# Reshaping a minibinder against a Fis family transcriptional regulator

The starting design was a 67-residue helical minibinder that rested its first and third helices against a Fis family transcriptional regulator. Every structure and binding effect here was predicted; none of these binders was made or tested.

Target: MCGVGFAHDAFSTIDTMARTIPFARTAAAARARRNKTLLLPMPRTEADRICLQVHIALDAMRRGTGTASAAQTLCQAMILTGLLAEAGYGEATFEQMRNAEDVISAAFDRGQDSGVWSLDEQGFQQFAVIVSTYDRQLHRAPLAAVADASDRLERFRGGESFEQVARKRA

Starting binder: MADKEDKKDKKDKKDKSEFEELLESMIKLWNKAYDAYIKAAEDDGVSYEEALAKANFPPPIIKEIIA

Folding the sequences together gives this model.
């Protein structure tokens, strides 16, 4: 199944100058373009948008107005940072990553126990180091590396939980 | 999509480094956080499918960028 047939991935009409060129090369041209995109970093506007979401979550946790969703966003960013660092993109020391996990784990436990989803100033400072590293990774790593890290995380997202949910009636 | 290659699944001896153990610990935390999010949504009467769509784990935005 080559995720193609539905979308009007026939490159909708006339927008490519090569449309009058043999159609047999249209699929190859699309594949070549996708391959080139994967070698470059994601568009800067998209990296900026993702980073903004992480900063909003971090700020909410700092201000004491965080939620389980904000903590989840930070946890996801932390894991992707680690996967990208393992792949050789950006530098995050083991201790920085361990500190970040301790910070978010404690915040999560506190949020579940008391309803208060927050970081103190030291926790905020320690986690901000990870957010800065993630920002650089998203702006500089090839999109393929980010996609691979995301795919790995998706496989670990407790596929059992996803599959159980997907099979349950809603 | 069948990932095409084994490059993504290097399970051989990449071996159990401290870093890999830390990542596994983080992933367990992430799964707990996800479950807590869903539970909170259910307690608020939000449908499971609506809560799941808002969870965005992992973000589908990365897949859309590849378009």
């Amino acid at each position: 199944m080559c995720g193609v047939g539905f979308a009007h991935d026939a490159f909708s009409t006339i927008d490519t100058m090569a449309r009058t060129i043999p159609f047999a090369r249209t699929a190859a041209a699309a594949r070549a373009r996708r391959n080139k995109t994967l070698l470059l970093p994601m568009p800067r506007t998209e990296a900026d948008r993702i980073c903004l979401q992480v900063h909003i979550a971090l700020d909410a946790m700092r201000r004491g107005t965080g939620t389980a969703s904000a903590a989840q966003t930070l946890c996801q960013a932390m894991i992707l940072t680690g996967l990208l660092a393992e792949a050789g993109y950006g530098e995050a020391t083991f201790e920085q990553m361990r500190n970040a996990e301790d910070v978010i784990s404690a915040a999560f436990d506190r949020g579940q126990d008391s309803g208060v989803w927050s970081l103190d100033e030291q926790g905020f400072q320690q986690f901000a180091v990870i957010v800065s590293t993630y920002d650089r990774q998203l702006h500089r790593a090839p999109l393929a590396a980010v996609a691979d890290a995301s795919d790995r995380l998706e496989r670990f997202r407790g596929g059992e939980s996803f599959e159980q949910v997907a099979r349950k009636r809603a | 999509m069948a990932d095409k290659e084994d490059k993504k699944d290097k399970k051989d001896k990449k071996d159990k480094s401290e870093f890999e153990e830390l990542l596994e610990s983080m992933i367990k935390l992430w799964n707990k956080a996800y479950d807590a999010y869903i539970k909170a949504a259910e307690d608020d009467g939000v449908s499971y499918e609506e809560a799941l769509a808002k969870a965005n784990f992992p973000p589908p935005i990365i897949k859309e960028i590849i378009a």

The binder's first helix ran from target Phe94, past Ile79, to Phe108 and Ser69. A loop placed binder Phe57 against target Gln72, and the third helix reached toward target Leu38 and Leu143.

## Design 1: M26A, Y48E, I66L

Binder Met26 lay among target Met78, Ile79, Met97 and Glu101, Ile66 met target Leu38 and Leu143, and Tyr48 had no lasting partner. Predicted affinity hardly moved. Ala26 kept only Ile79, Leu66 grazed target Ala147, and Glu48 stayed unengaged. The contacts did not explain why these losses were tolerated.

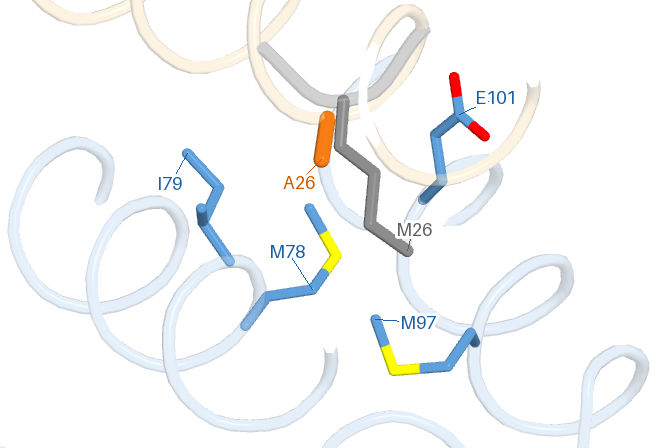
M26A beside target Met78, Ile79, Met97 and Glu101, with the old side chain gray, the new orange and target residues blue. Only one of the repeated predictions is pictured each time, with dashes for its possible hydrogen bonds; the text goes by what most predictions agree on, which may be fewer bonds.

## Design 2: L22H, L29W

Binder Leu22 touched target Phe94, Met97, Arg98 and Glu101, while Leu29 touched Cys75, Ile104, Ser105 and Phe108. The predicted effect was negative. No reliable pose emerged, so we could only suspect that polar histidine or bulky tryptophan fitted these largely greasy sites poorly.

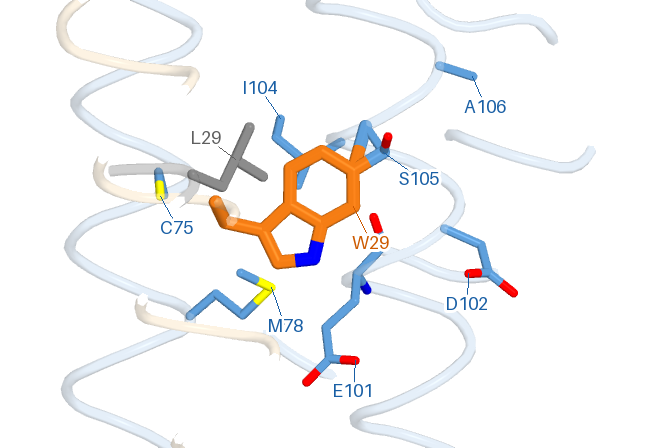
L29W with target Cys75, Ile104 and Ser105.

## Design 3: K8E, K32Y, I66E

Neither binder lysine had a regular partner, whereas Ile66 sat against target Leu38 and Leu143. This design scored below the running best, and its placement was uncertain. A charge between leucines could have been costly, though that mutation was not isolated.

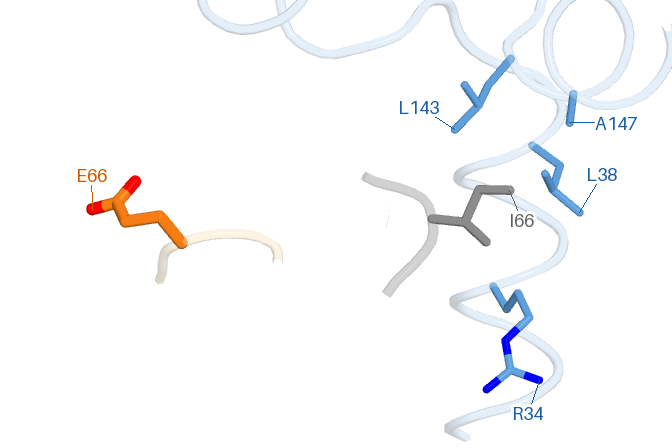
I66E laid onto the earlier pose, near target Leu38 and Leu143.

## Design 4: Y34K, P59R, I62V

Binder Tyr34 leaned on target Arg157, Pro59 on Gln76, and Ile62 on Val146 and Ala147. The modelled interface held level. Arg59 formed a salt bridge with target Glu154, but Lys34 brought like charge near Arg157, and the shorter Val62 kept only Ala147. Gains and losses may have cancelled.

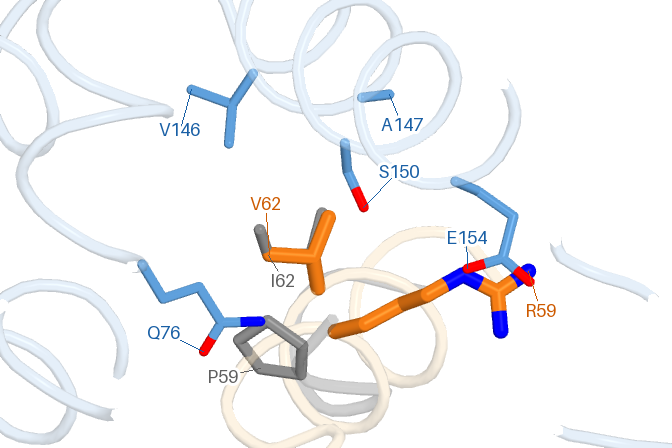
I62V and P59R with target Val146, Ala147 and Glu154.

## Design 5: F19Y, W30Y, Y48E

Binder Phe19 covered target Gly82, Glu86, Phe94 and Met97; Trp30 met Cys75, Gln76, Ile79, Leu153 and Arg157; Tyr48 was unengaged. Predicted binding was essentially unchanged. Both new tyrosines preserved the packing, with Tyr19 hydrogen-bonding to the target's Ala92 backbone and Tyr30 to Gln76. Such bonds may merely have replaced bonds to water.

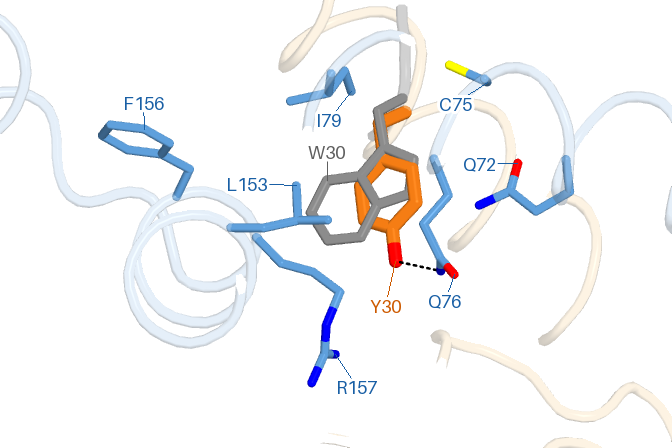
W30Y among target Gln72, Cys75, Gln76, Ile79 and Arg157.

## Design 6: F57Y

In the binder's loop, Phe57 rested on target Gln72. Adding a hydroxyl left predicted affinity about where it was. Tyr57 only brushed target Gln76 and Arg157, apparently finding no useful partner for its polar tip.

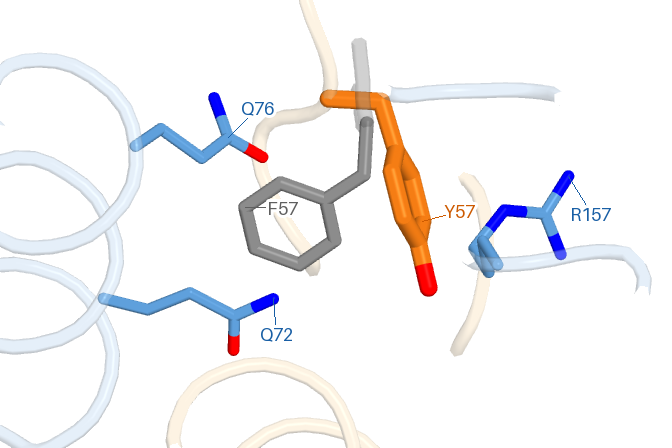
F57Y near target Gln72, Gln76 and Arg157.

## Design 7: L52M

Leu52, in the binder's second helix, had no persistent target contact. The design scored alongside the running best. Met52 skimmed target Arg157 and binder Ala33 picked up Gln72, probably too little to matter.

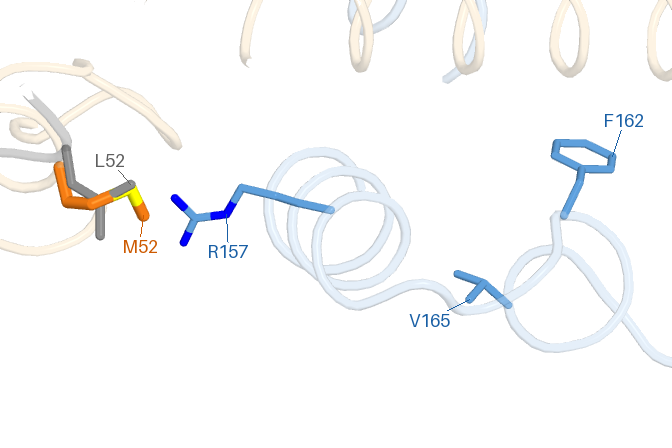
L52M near target Arg157, Phe162 and Val165.

## Design 8: Y37F, P59Y

Binder Tyr37 touched target Ser69, and Pro59, early in the third helix, touched Gln76. The modelled interface improved, making this the running best. Phe37 added target Ala68, while Tyr59 spread over Ser150, Asp151 and Glu154 and hydrogen-bonded to Asp151. The binder's Ala55 backbone also bonded to target Gln72 and Gln76. Broader coverage plausibly helped, though neither mutation could be credited alone.

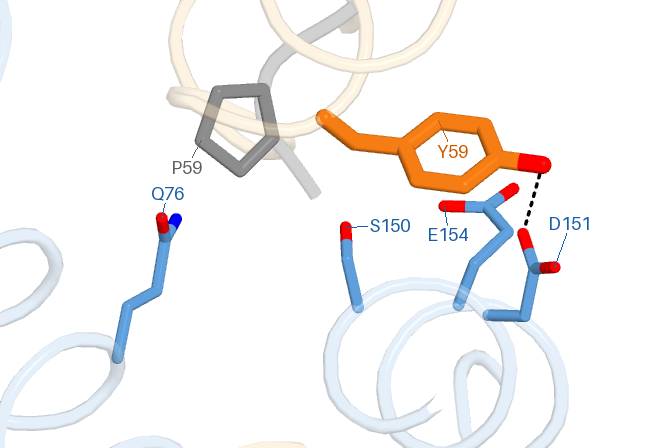
P59Y with target Gln76, Ser150, Asp151 and Glu154.

## Design 9: F57L

Binder Phe57 now lay against target Ile50 and Gln53, its backbone bonded to Gln76. This single mutation was predicted to strengthen binding and was carried forward. Leu57 kept those interactions and also nestled against Gln76. Binder Lys54 and Asn56 gained hydrogen bonds to the target, although Tyr59 lost its bond to Asp151. A smaller, nonaromatic side chain seemed to seat the loop better.

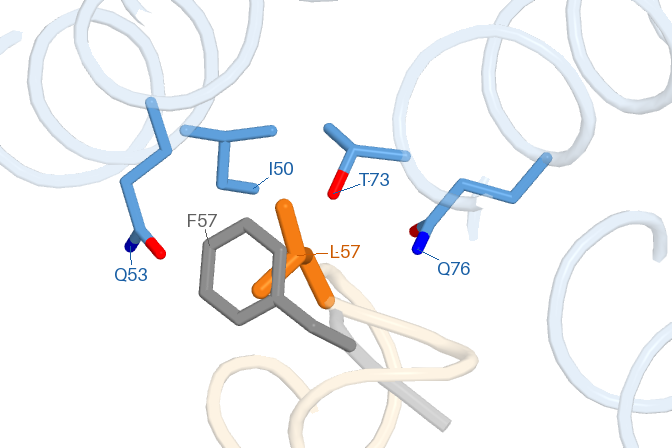
F57L among target Ile50, Gln53, Thr73 and Gln76.

## Design 10: L29M, Y59H, I61S

Binder Leu29 touched target Cys75, Ile104 and Ser105. Tyr59 covered Asp151 and Glu154, its backbone bonded to Ser150, and Ile61 met Glu46, Arg49 and Ile50. Predicted affinity fell sharply. Met29 lost Cys75, His59 moved to target Ile50 and Tyr134, and Ser61 hydrogen-bonded to Glu46 and Arg49. New polar bonds apparently could not replace the lost packing.

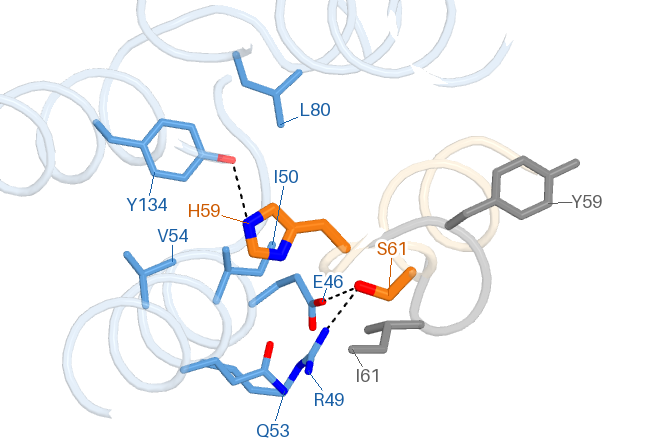
Y59H and I61S near target Glu46, Arg49, Ile50 and Tyr134, with the old binder laid onto the new pose.

## Design 11: P58R, Y59A

Binder Pro58 was tucked against target Ile50 and Leu80, with Tyr59 still over Asp151 and Glu154. The modelled interface deteriorated badly. Arg58 bonded to target Thr73 instead, Ala59 scarcely reached Gln76 and Ser150, and binder residues 54 to 56 lost hydrogen bonds. Removing both rigid proline and broad tyrosine probably unseated this segment.

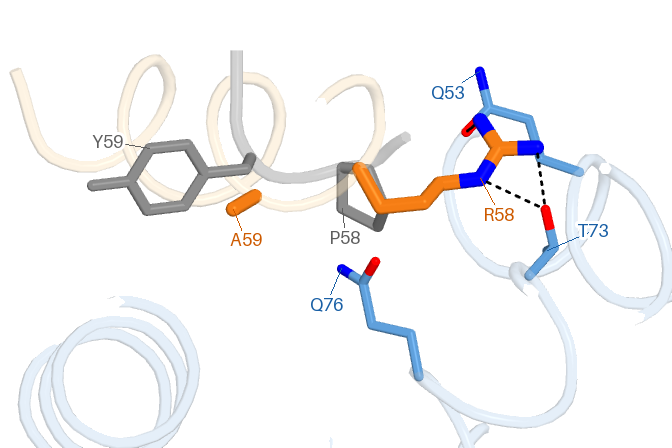
P58R and Y59A near target Gln53, Thr73 and Gln76, with the old binder laid onto the new pose.

## Design 12: S25H, N56Q, P58Y

Binder Ser25 hydrogen-bonded to target Glu101, and Asn56 to Ser150 and Glu154 while touching Leu153. Pro58 sat against Ile50 and Leu80. The design scored far below the running best. His25 touched Glu101 without bonding, and Gln56 held only Glu154. Tyr58 reached more target surface, but binder Leu57 lost Ile50 and its packing with Gln76, suggesting that larger residues displaced the loop.

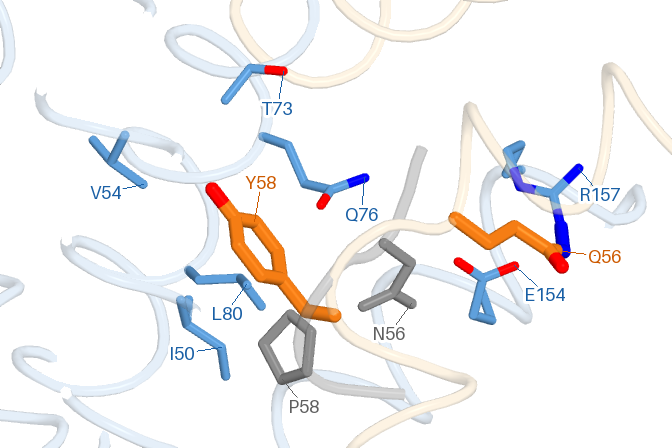
P58Y and N56Q with target Ile50, Gln76, Leu80 and Glu154.

## Design 13: E24A, W30H, A33V

Binder Glu24 touched target Phe162, and Ala33 touched Phe108. Trp30 spanned Gln72, Cys75, Gln76, Ile79, Leu153, Phe156 and Arg157. Predicted affinity rose substantially, and this became the running best. Ala24 left the interface. His30 hydrogen-bonded to Gln72 while retaining Cys75, Ile79 and Arg157, and Val33 extended to target Ala71 and Gln72. Binder Lys32 also reached Phe108. A smaller ring beside a fuller side chain may have settled the helix, but the individual contributions stayed unresolved.

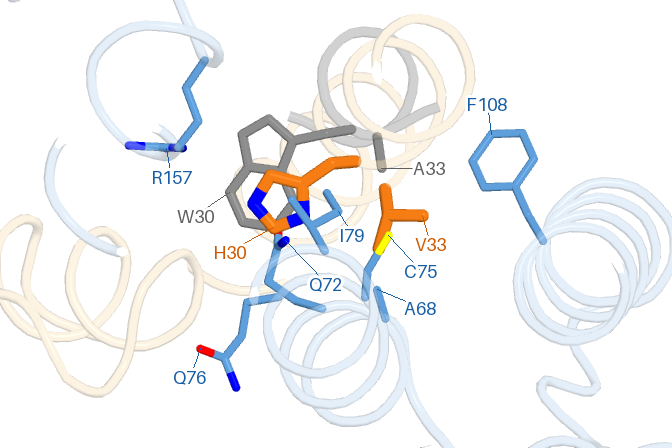
W30H and A33V with target Gln72, Cys75, Ile79, Phe108 and Arg157.

## Design 14: K14D, E18P, E20Q

Binder Lys14 had no regular partner, Glu18 touched target Phe94, and Glu20 sat near the like-charged target Glu86. The predicted effect was neutral. Asp14 remained free, Pro18 kept Phe94, and Gln20 just grazed Glu86. Any repulsion relieved at this edge seemed minor, or was offset.

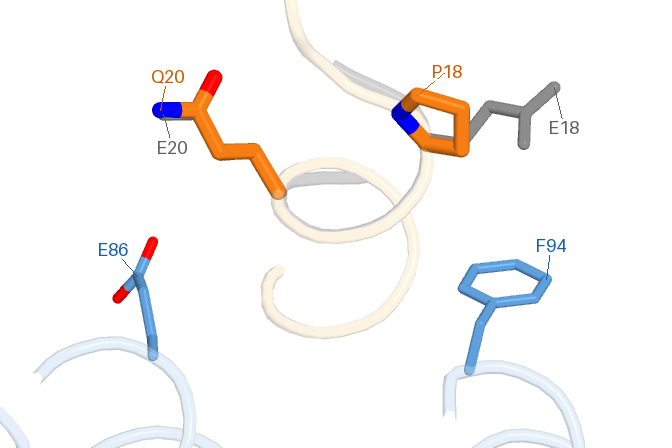
E20Q and E18P beside target Glu86 and Phe94.

## Design 15: I27H, N56M, L57F

Binder Ile27 met target Ile79 and Phe156, Asn56 bonded to Ser150 and Glu154, and Leu57 touched Ile50, Gln53 and Gln76. These mutations were predicted to weaken binding greatly. His27 kept its neighbors and added Leu153, but Met56 abandoned the hydrogen bonds for target Phe162, and Phe57 lost the packing against Gln76. Loop disruption was a likely cause, consistent with the earlier preference for leucine.

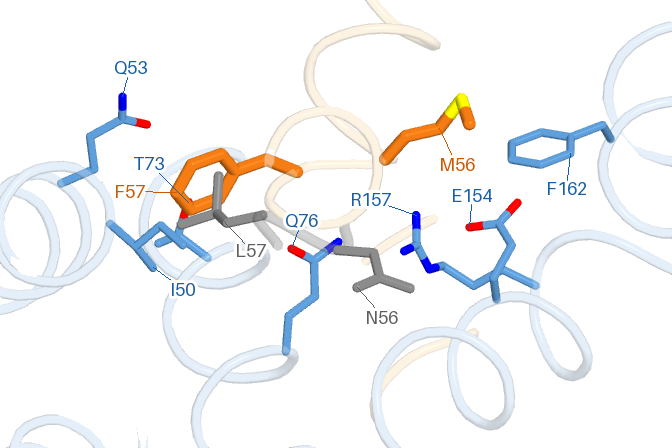
L57F and N56M with target Ile50, Gln53, Gln76, Glu154 and Phe162.

## Design 16: K16L, E20Q

Binder Lys16 made no sustained contact, and Glu20 still faced target Glu86. Predicted affinity fell. Gln20 hydrogen-bonded to Glu86 and Leu16 found no partner, while distant binder Asn56 lost target Ser150 and Leu153. That loss may have mattered, but the local contacts did not explain it.

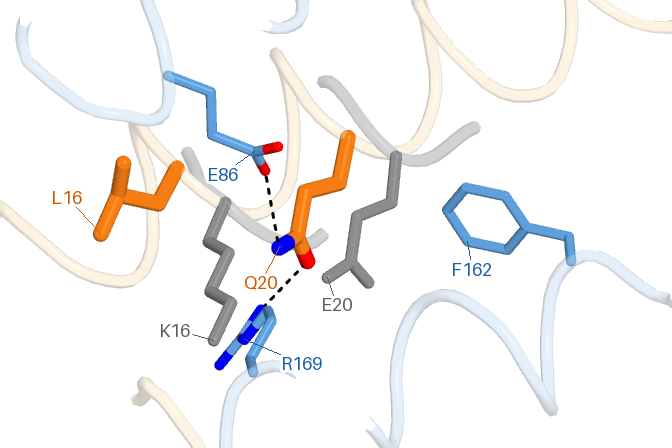
E20Q and K16L near target Glu86, Phe162 and Arg169.

## What this target wants

The overall best was design 13, carrying E24A, W30H, A33V, Y37F, F57L and P59Y. It scored far above the start, with a confidently modelled interface.

Final binder: MADKEDKKDKKDKKDKSEFEELLASMIKLHNKVYDAFIKAAEDDGVSYEEALAKANLPYPIIKEIIA

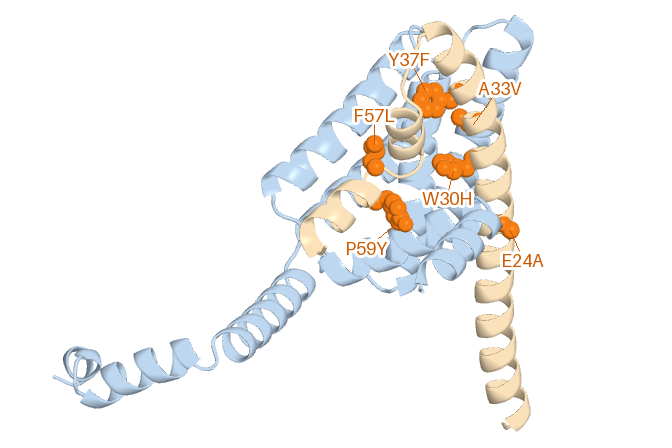
The final complex, target pale blue and binder pale orange, with side chains differing from the start as orange spheres.

Along the binder's first helix, the predictions favored hydrophobic Leu22, Ile27 and Leu29 against the target surface around Phe94, Ile79 and Ile104. They also favored, as a combination including Ala24, a hydrogen-bonding His30 and a branched Val33 by target Gln72.

In the loop and third helix, they favored binder Asn56 bonded to target Ser150 and Glu154, leucine over an aromatic ring at 57, compact Pro58 against Ile50 and Leu80, and broad Tyr59 over Asp151 and Glu154. Only Leu57's predicted benefit was isolated. Nonpolar side chains at 61, 62 and 66 completed the interface.

The predictions argued against combinations that enlarged binder residues 56 to 58, shrank Tyr59, or put polar groups at 22, 61 or 66. An added hydrogen bond was no guarantee of higher predicted affinity, especially when the loop lost its hold.